Reading a Tryptophan Surface: Substitutions in a Minibinder for a Bacterial Sigma Factor

What should a binder do with a tryptophan that lies open on the surface of its target? That broad, flat, aromatic side chain is the landmark of this site, with a second tryptophan right beside it and arginines close by. The target is the sigma subunit of RNA polymerase from Prevotellaceae, the part that helps the polymerase recognise promoters. The binder is a small protein whose two helices, joined by a loop, both contact the site.

Everything here is computed, structures and outcomes alike: each verdict comes from how a structure prediction model scores the interface, not from a laboratory measurement. Whether any of these designs really binds is unknown.

Target sequence: MKDLGNLSHPSAKVKERYLMKIGREPLLSHDEEHELARKIRKGGSEGERAKEKLIRANLRFVVSVAKRYQHRGLALTDLIDEGNIGLIKAVERFDETRGFKFIQYAIWWIRQSILQAIAEQKHITRISLDKIGSLK

Starting binder sequence: NKEEIEKKLKKKLEEFRKLSDKYNPLMNKMNPEDNDEEIKIELKEMKKELEILDDEILELIEERRKQ

Predicted structure:
């Protein structure tokens, strides 16, 4: 039934809402990035909140990086998901004491994750297995 | 030949991973105010090589898709 699969293509509307939401996240100053990175290194509940904030502030950057890799076997949403995995790795490893902007460090983690996923098509398989398990 | 392309692709991905694992810590050694000219040149060369590897990996992916 084409009508069941054609109800305004819900995945397209979810992608549009995601892009609008992350486009409204405030950009961080250099000092704000450093403060968050310092809290992340300390750990605890404050570290986890700082990690989430640093991730959210850079989701827009992941989208911009992912666009370079379009039309090569993975959908843009899958590329973004894989880029976000790379972003999380970068957030966990960033050394704020060296004076670089976070995105100068993170870009290589993001690109590495995306390239690996395209080459292995690993993201589609791994994500599908996880999503099958959550039927609710 | 799809198997040969997959072997090349795995090799290039490993090269990319190893170079970025070397690039990222070296970047952490740089102090913006104490710019060591030798380290700056090394980072620039590594960045160029990473860009070349990225392009080569994407070309291999495209070749695989044509197989």
């Amino acid at each position: 039934m084409k009508d069941l699969g054609n109800l305004s293509h819900p995945s397209a509307k979810v992608k549009e809402r995601y892009l609008m939401k992350i486009g409204r996240e405030p950009l961080l100053s250099h000092d704000e990035e450093h403060e968050l990175a310092r809290k992340i290194r300390k750990g605890g509940s404050e570290g986890e909140r700082a990690k989430e904030k640093l991730i959210r502030a850079n989701l827009r950057f992941v989208v911009s990086v992912a666009k370079r890799y379009q039309h090569r076997g993975l959908a843009l949403t899958d590329l973004i998901d894989e880029g976000n995995i790379g972003l999380i790795k970068a957030v966990e490893r960033f050394d704020e004491t060296r004076g670089f902007k976070f995105i100068q460090y993170a870009i290589w983690w993001i690109r590495q994750s995306i390239l690996q996923a395209i080459a292995e098509q690993k993201h589609i398989t791994r994500i599908s297995l996880d999503k099958i398990g959550s039927l609710k | 030949n799809k198997e040969e392309i997959e072997k090349k692709l795995k090799k290039k991905l490993e090269e990319f991973r190893k170079l970025s694992d070397k690039y990222n810590p070296l970047m952490n050694k740089m102090n913006p105010e104490d710019n060591d000219e030798e380290i700056k040149i090394e980072l620039k060369e590594m960045k160029k090589e990473l860009e070349i590897l990225d392009d080569e990996i994407l070309e291999l992916i495209e070749e695989r898709r044509k197989q």

The landmark is the target's Trp108. In the starting model, the binder's Phe16 and Tyr23 reach it from helix 1, and Lys47, Leu50 and Glu51 from helix 2. Further along, the target's Leu115, Ile118 and Ala119 meet binder residues such as Leu13, Ile57 and Ile61. Charge matters here too: the binder's Asp54 and Asp55 form salt bridges with target arginines. At the other end, the binder's Met27 and Asn28 lie near the target's Phe100 and Arg98. This design is the first incumbent, and each variant is compared with the incumbent of its moment.

Take three substitutions together: Leu13Phe on helix 1, with Asp55Leu and Arg65His on helix 2. Do they favour or disfavour binding to the target?
Prediction: together they disfavour binding, by a plain margin, and the incumbent stays. Phe13 still packs on the target's Leu115 and Ala119 and adds Gln116. Asp55, however, had a salt bridge with the target's Arg68, and Leu55 scarcely meets that residue. Arg65 had hydrogen-bonded to the backbone of the target's His71, a bond His65 does not keep. A likely reason is the lost charge pairing, since leucine is uncharged, but the three changes are not separated.

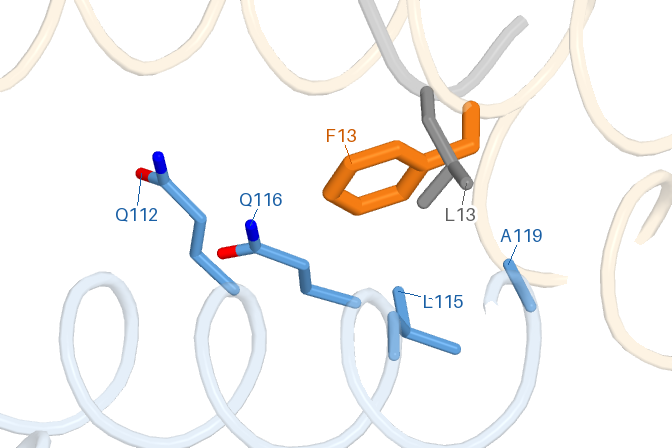
Leu13Phe in close-up, with the old side chain gray, the new one orange and the target's Gln112, Leu115, Gln116 and Ala119 blue. Here and below, any dashes link polar atoms that lie close in one sampled model; the discussion ignores those that don't recur across predictions.

Now a single substitution on helix 2, Leu50Val, which trims a greasy side chain. Which label fits: beneficial, detrimental or neutral?
Prediction: detrimental, and by a large margin, so the incumbent stays. Leu50 packs on the target's Trp108, and so does Val50. What disappears is packing elsewhere, from the binder's Phe16 on Trp108 and from its Arg64 on Ala119. Valine is smaller than leucine, so it probably fills the space beside the tryptophan less well.

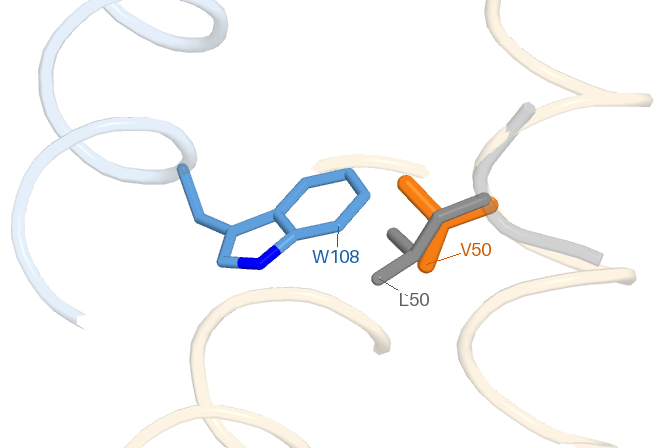
Leu50Val in close-up, beside the target's Trp108.

Consider Ser20Arg, on helix 1. Does exchanging a small polar residue for a long, charged one make this a better binder?
Prediction: yes, a plainly better one, and the variant becomes the incumbent. Ser20 had only marginal contact with the target's Trp108 and Gln112. Arg20 packs on both Trp108 and Trp109. The gain plausibly comes from reach, as arginine is long enough to cover aromatic surface that serine leaves bare.

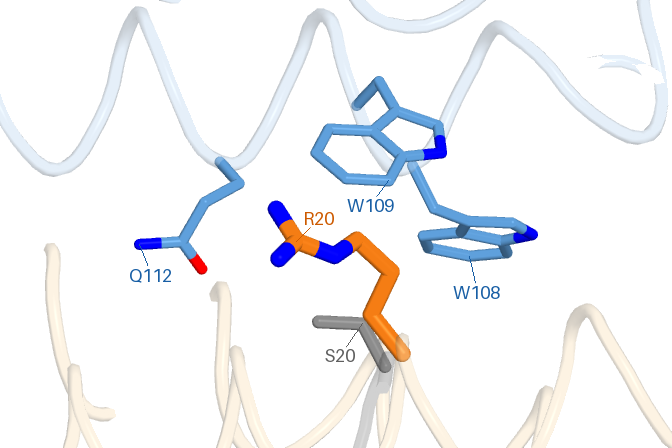
Ser20Arg in close-up, with the target's Trp108, Trp109 and Gln112.

With Arg20 in place, try Met27Lys near the end of helix 1 together with Arg65Gln on helix 2. What does the pair do to binding?
Prediction: it leaves binding about unchanged, and the incumbent stays. Met27 packs on the target's Phe100 and Gln104; Lys27 keeps only Phe100. Gln65 packs on the target's Arg72, where Arg65 had no steady contact in this incumbent, and the binder's Asn24 gains a hydrogen bond to the backbone of Tyr105. Small losses and gains may offset one another.

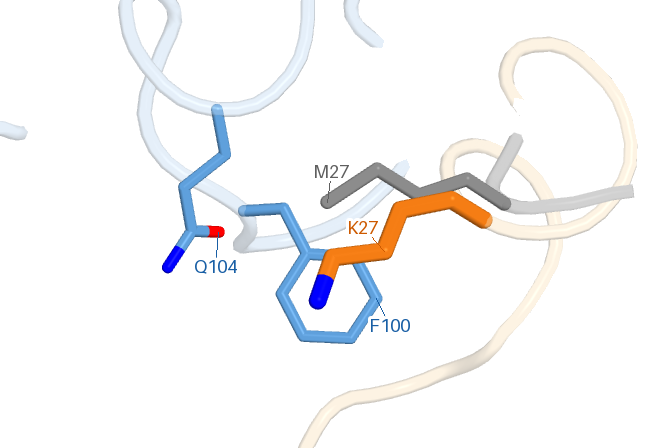
Met27Lys in close-up, with the target's Phe100 and Gln104.

Next, Asn28Arg at the end of helix 1 is paired with Arg65Lys on helix 2. Do these substitutions favour or disfavour binding?
Prediction: they favour it, plainly, and the incumbent now carries Arg28 and Lys65. The backbone of residue 28 hydrogen-bonds to the target's Arg98 before and after. The new side chain adds a salt bridge with the target's Asp95, an attraction of opposite charges that may contribute. Lys65 makes only slight contact with His71 and Arg72, but the pair was tried together, so neither change can claim the gain.

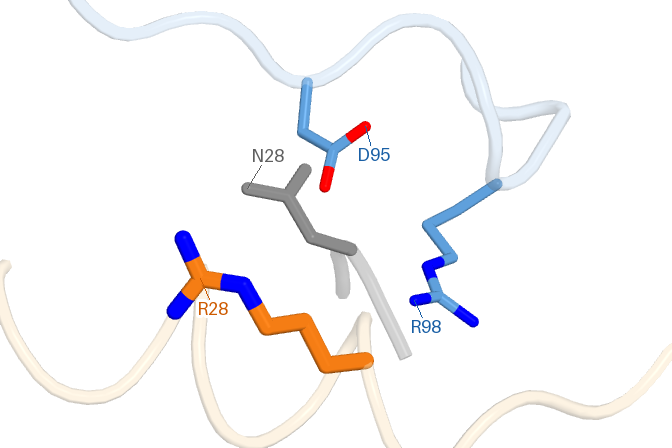
Asn28Arg in close-up, the old binder laid onto the new pose, with the target's Asp95 and Arg98.

Three substitutions on helix 2 come next: Lys47Arg, Ile57Phe and Arg64Tyr. Beneficial, detrimental or neutral?
Prediction: detrimental as a set, by a large margin, so the incumbent stays. In the incumbent, Lys47 packs on the target's Trp108, Ile57 packs on Leu115, and Arg64 packs on Ala119 and hydrogen-bonds to the backbone of Ile118 and Ala119. For the variant, the model cannot settle on a reliable way of docking, so there are no new contacts to read. Nothing here shows which substitution is responsible.

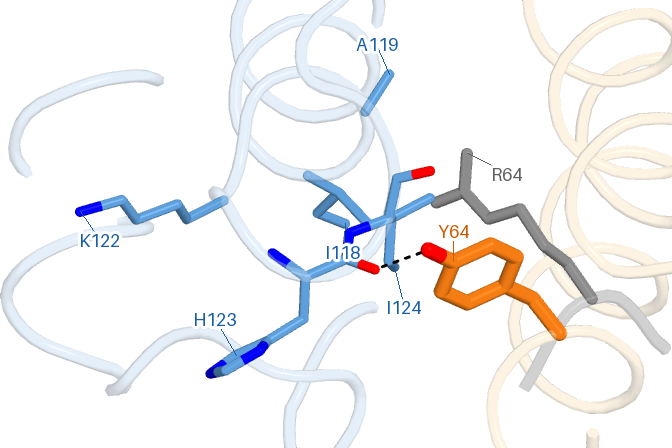
Arg64Tyr in close-up, with the target's Ile118, Ala119, Lys122, His123 and Ile124.

A subtler test is Ile61Val, which takes one carbon from a greasy side chain on helix 2. Does it make a better binder?
Prediction: no, a plainly worse one, and the incumbent stays. Both Ile61 and Val61 pack on the target's Ile118. At the far end of the interface, the binder's Tyr23 and Asn24 lose hydrogen bonds to the backbone of Gln104 and Arg93. Valine's smaller bulk may weaken the greasy contact, though the contacts do not explain why the distant bonds go.

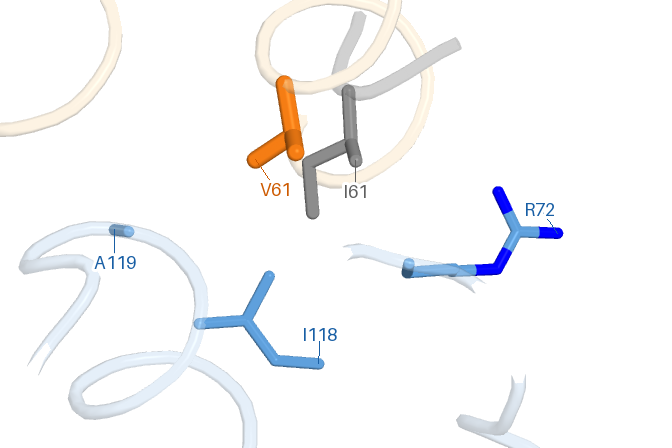
Ile61Val in close-up, with the target's Arg72, Ile118 and Ala119.

Return to position 50 with Leu50Phe, an aromatic ring set against an aromatic target residue. What does it do to binding?
Prediction: it impairs binding, plainly, and Leu50 stays in the incumbent. Phe50 still packs on the target's Trp108, but Glu51 no longer does, Leu43 leaves Phe100, and Asn24 loses its hydrogen bond to the backbone of Arg93. Phenylalanine is larger than leucine, and valine smaller; a snug fit that suits neither would account for both results.

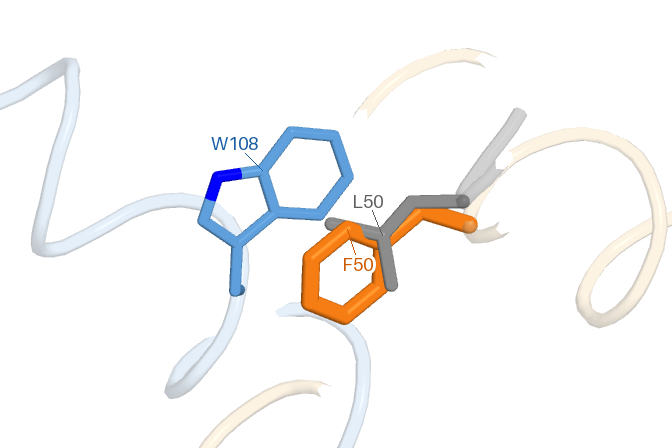
Leu50Phe in close-up, beside the target's Trp108.

At the end of helix 1, three substitutions arrive at once: Asn24Gly, Met27Leu and Arg28Met. Do they favour or disfavour binding?
Prediction: together they favour it, plainly, and all three enter the incumbent. Asn24 gives up hydrogen bonds to the target's Tyr105 and to the backbone of Arg93, and Arg28 gives up its salt bridge with Asp95. In return, Leu27 packs on Phe100, Gln104 and Tyr105, while Met28 packs on Phe94, Asp95, Phe100 and Tyr105. Wider greasy contact with these aromatic residues may outweigh the lost polar bonds, though no single substitution can be credited.

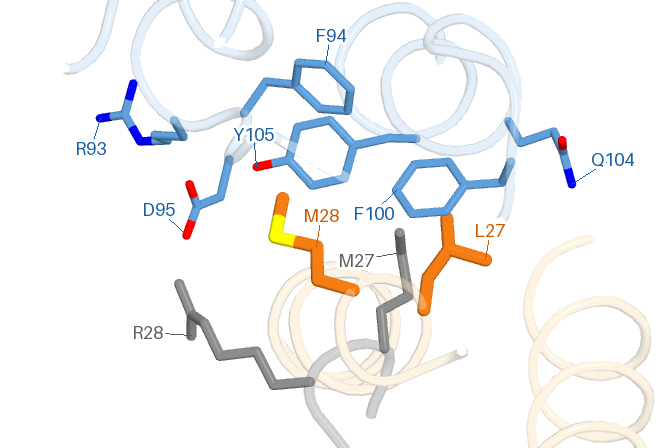
Met27Leu and Arg28Met in close-up, the old binder laid onto the new pose, with the target's Arg93, Phe94, Asp95, Phe100, Gln104 and Tyr105.

On helix 2, Glu51Asp keeps the negative charge but shortens the side chain. Beneficial, detrimental or neutral?
Prediction: neutral, or close to it, so the incumbent stays. Glu51 packs on the target's Trp108 and forms a salt bridge with Arg111. Asp51 keeps the salt bridge and loses the packing, as does the binder's Phe16. The retained charge may be why so little changes.

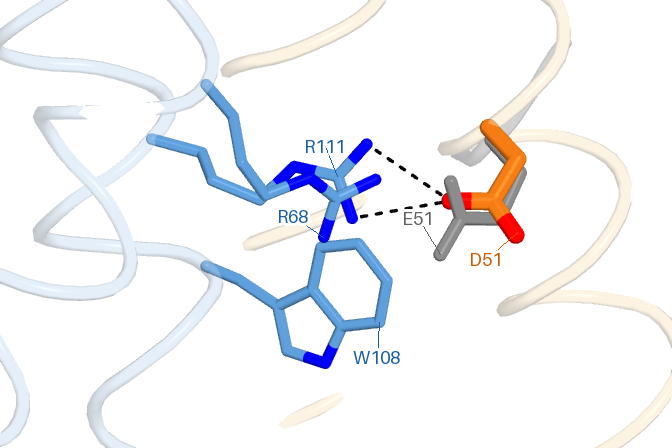
Glu51Asp in close-up, with the target's Arg68, Trp108 and Arg111.

Two residues facing the tryptophan change together in Phe16Leu, on helix 1, and Leu50Tyr, on helix 2. Is the result a better binder?
Prediction: no, a much worse one, and the incumbent stays. Phe16 packs on the target's Trp108, Gln112 and Leu115; Leu16 keeps only Gln112. Tyr50 stays on Trp108, adds packing on Arg111 and hydrogen-bonds to the backbone of Gln112. Those additions evidently do not compensate. Leucine is smaller than phenylalanine and lacks its ring, which may matter, but the two changes are not separated.

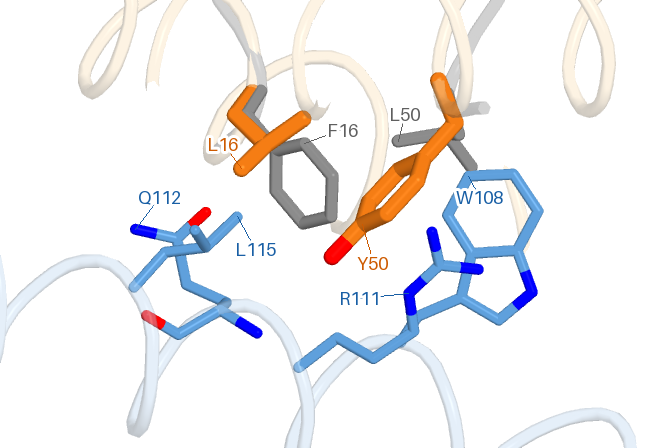
Phe16Leu and Leu50Tyr in close-up, with the target's Trp108, Arg111, Gln112 and Leu115.

Two lysines go onto helix 1 in Arg17Lys and Met28Lys. What do they do to binding?
Prediction: they leave it about unchanged, and the incumbent stays. Arg17 hydrogen-bonds to the target's Gln116, while Lys17 has only a faint contact with Gln112. Lys28 gives up packing on Phe94 and Tyr105 but keeps Phe100, forms a salt bridge with Asp95 and hydrogen-bonds to the backbone of Arg93. New polar contacts may balance the lost greasy ones.

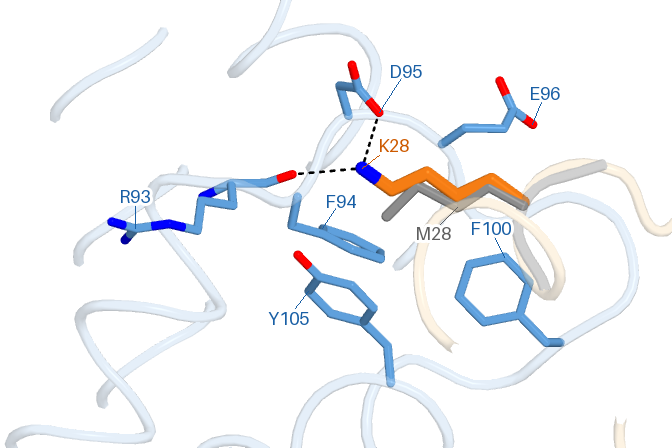
Met28Lys in close-up, with the target's Arg93, Phe94, Asp95, Glu96, Phe100 and Tyr105.

Consider Glu6Gln and Arg20Phe on helix 1 with Glu51Arg on helix 2. Do these three favour or disfavour binding?
Prediction: they disfavour it strongly, and the incumbent stays. Glu6 has no steady target contact. Arg20 packs on the target's Trp108, Trp109 and Gln112 and hydrogen-bonds to Gln112; Glu51 pairs with Arg111. The variant yields no dependable docked model. One plausible factor is that Arg51 would bring positive charge towards a positively charged arginine, but the set does not isolate it.

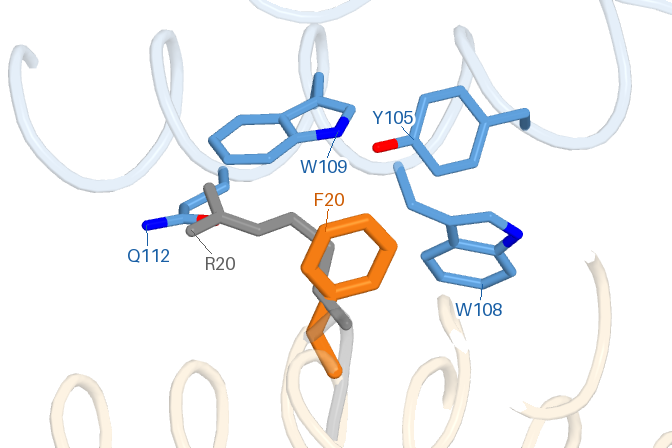
Arg20Phe in close-up, with the target's Tyr105, Trp108, Trp109 and Gln112.

Met28Gln puts an uncharged polar side chain at the end of helix 1, this time alone. Which label: beneficial, detrimental or neutral?
Prediction: neutral, with little to separate the two, so Met28 remains. Gln28 keeps packing on the target's Asp95 and Phe100, adds Thr97, and loses Phe94 and Tyr105. Glutamine is also a fairly long side chain, which may be enough to hold much of the contact.

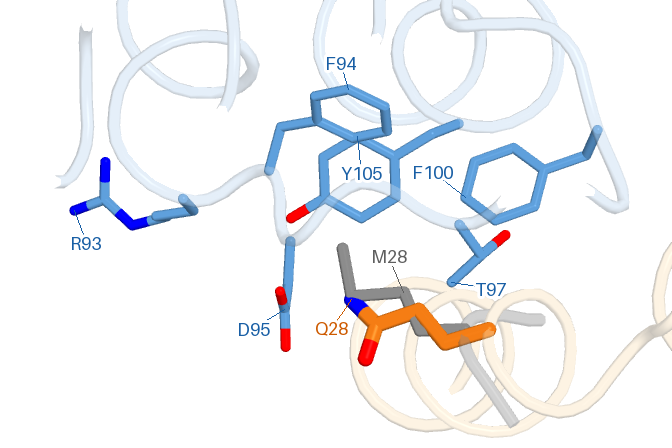
Met28Gln in close-up, with the target's Arg93, Phe94, Asp95, Thr97, Phe100 and Tyr105.

Now Glu6Trp, near the start of helix 1, joins Glu51Gln on helix 2. Does the pair make a better binder?
Prediction: no, it is about the same, and the incumbent stays. Trp6 gains packing on the target's Ala119 and Glu120, where Glu6 had no steady contact. Gln51 replaces the salt bridge to Arg111 with a hydrogen bond and no longer packs on Trp108. The new contact and the lost charge may cancel, or each may matter little.

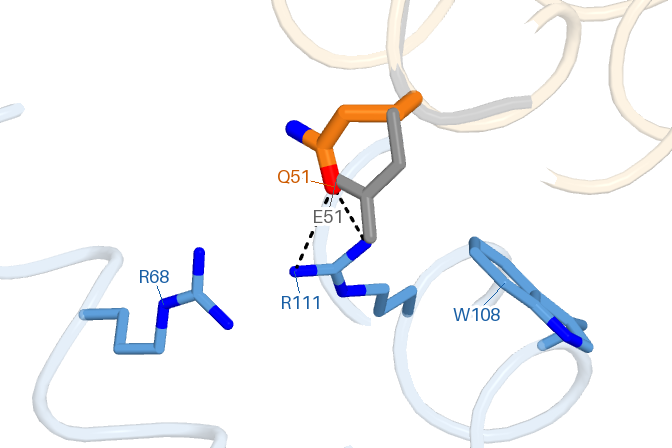
Glu51Gln in close-up, with the target's Arg68, Trp108 and Arg111.

What happens when acids replace two greasy residues, in Leu27Asp on helix 1 and Leu50Glu on helix 2?
Prediction: the pair impairs binding severely, and the incumbent stays. Leu27 packs on the target's Phe100, Gln104 and Tyr105, and Leu50 on Trp108. With both changed, no trustworthy docked arrangement emerges. Charged side chains are costly to bury against greasy surface, a likely reason, although the share of each substitution is unknown.

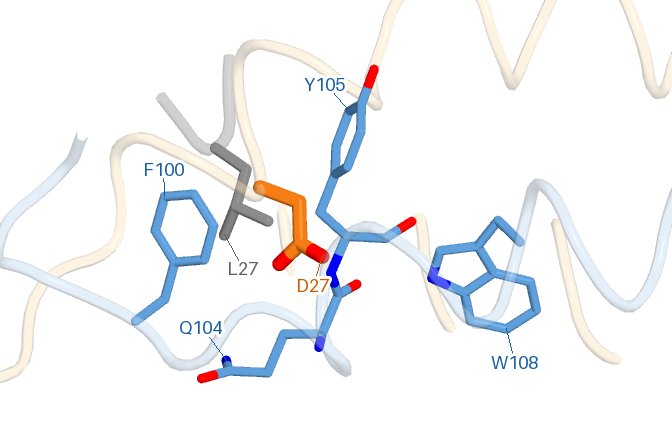
Leu27Asp in close-up, the variant laid onto the earlier design's pose, with the target's Phe100, Gln104, Tyr105 and Trp108.

Arg64Met, on helix 2, swaps a charged side chain for a greasy one. Does it favour or disfavour binding?
Prediction: it does neither to any clear degree, and the incumbent stays. Arg64 hydrogen-bonds to the backbone of the target's Ile118 and Ala119. Met64 loses those bonds and only grazes Ala119, while the binder's Ile61 gains packing on Ala119. That added greasy contact may make up for the lost polar ones.

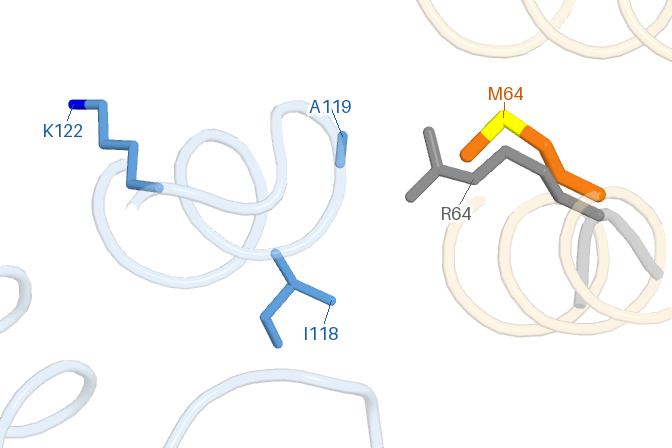
Arg64Met in close-up, with the target's Ile118, Ala119 and Lys122.

Consider Arg20Gln and Tyr23Trp on helix 1 with Arg64Tyr on helix 2. Beneficial, detrimental or neutral?
Prediction: detrimental, by a large margin, and the incumbent stays. Arg20 covers the target's Trp108 and Trp109, Tyr23 packs on Trp108, and Arg64 bonds to the backbone near Ala119. The variant has no docked model firm enough to interpret, so the contacts cannot say which change does the damage.

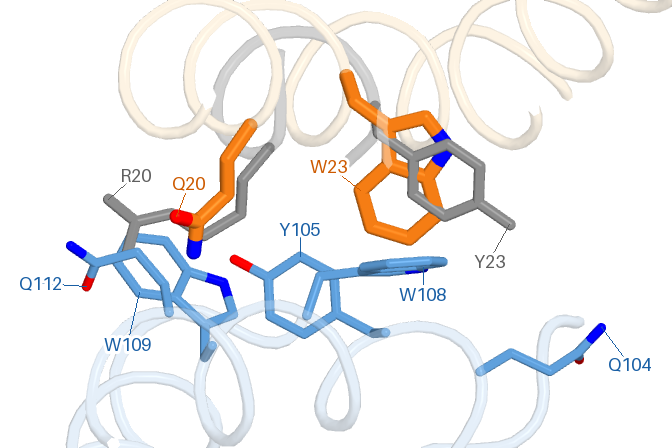
Arg20Gln and Tyr23Trp in close-up, with the target's Gln104, Tyr105, Trp108, Trp109 and Gln112.

The best design overall is therefore the incumbent that took in Asn24Gly, Met27Leu and Arg28Met, on top of Ser20Arg and Arg65Lys. It is predicted to be far better than the starting design, with a confidently modelled interface.

Final binder sequence: NKEEIEKKLKKKLEEFRKLRDKYGPLLMKMNPEDNDEEIKIELKEMKKELEILDDEILELIEERKKQ

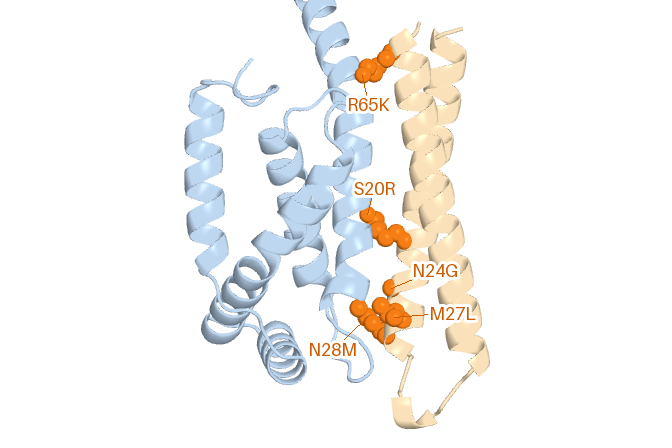
The whole final complex, target pale blue and binder pale orange, with side chains that differ from the start shown as orange spheres.

What, then, does this target want from a binder? The predictions favor covering Trp108 from both helices. Leucine at position 50 is the clearest requirement: valine and phenylalanine each do worse alone, and tyrosine and glutamate appear only in pairs that fail badly. Phe16 and Tyr23 also cover this tryptophan, and their replacements fared badly only in company, so keeping them is the cautious choice. At position 20, a long arginine reaching Trp108 and Trp109 is the one gain traced to a single substitution.

Near Ile118, isoleucine at position 61 is favored over the smaller valine. Position 64 accepts methionine in place of arginine, while tyrosine there appears only in two failing sets, a reason for caution rather than proof.

Around Phe100 and Tyr105, leucine at position 27 belongs to a winning set and aspartate to a failing pair, so a greasy side chain looks the safer choice. Position 28 is forgiving: methionine, glutamine and lysine come out about level, the lysine tested alongside another change.

Opposite the target's arginines, acidic residues make sense. At position 51, aspartate serves about as well as glutamate, and glutamine is tolerated in a pair, so a full charge may not be essential; arginine there appears only in a failing set. Asp54 contacts Arg68 or Arg111 in the models and was never varied, so its importance is untested. Above all, the predictions favor well-fitted greasy contact at the centre, long side chains reaching across the tryptophans, and no acids buried against the aromatic surface.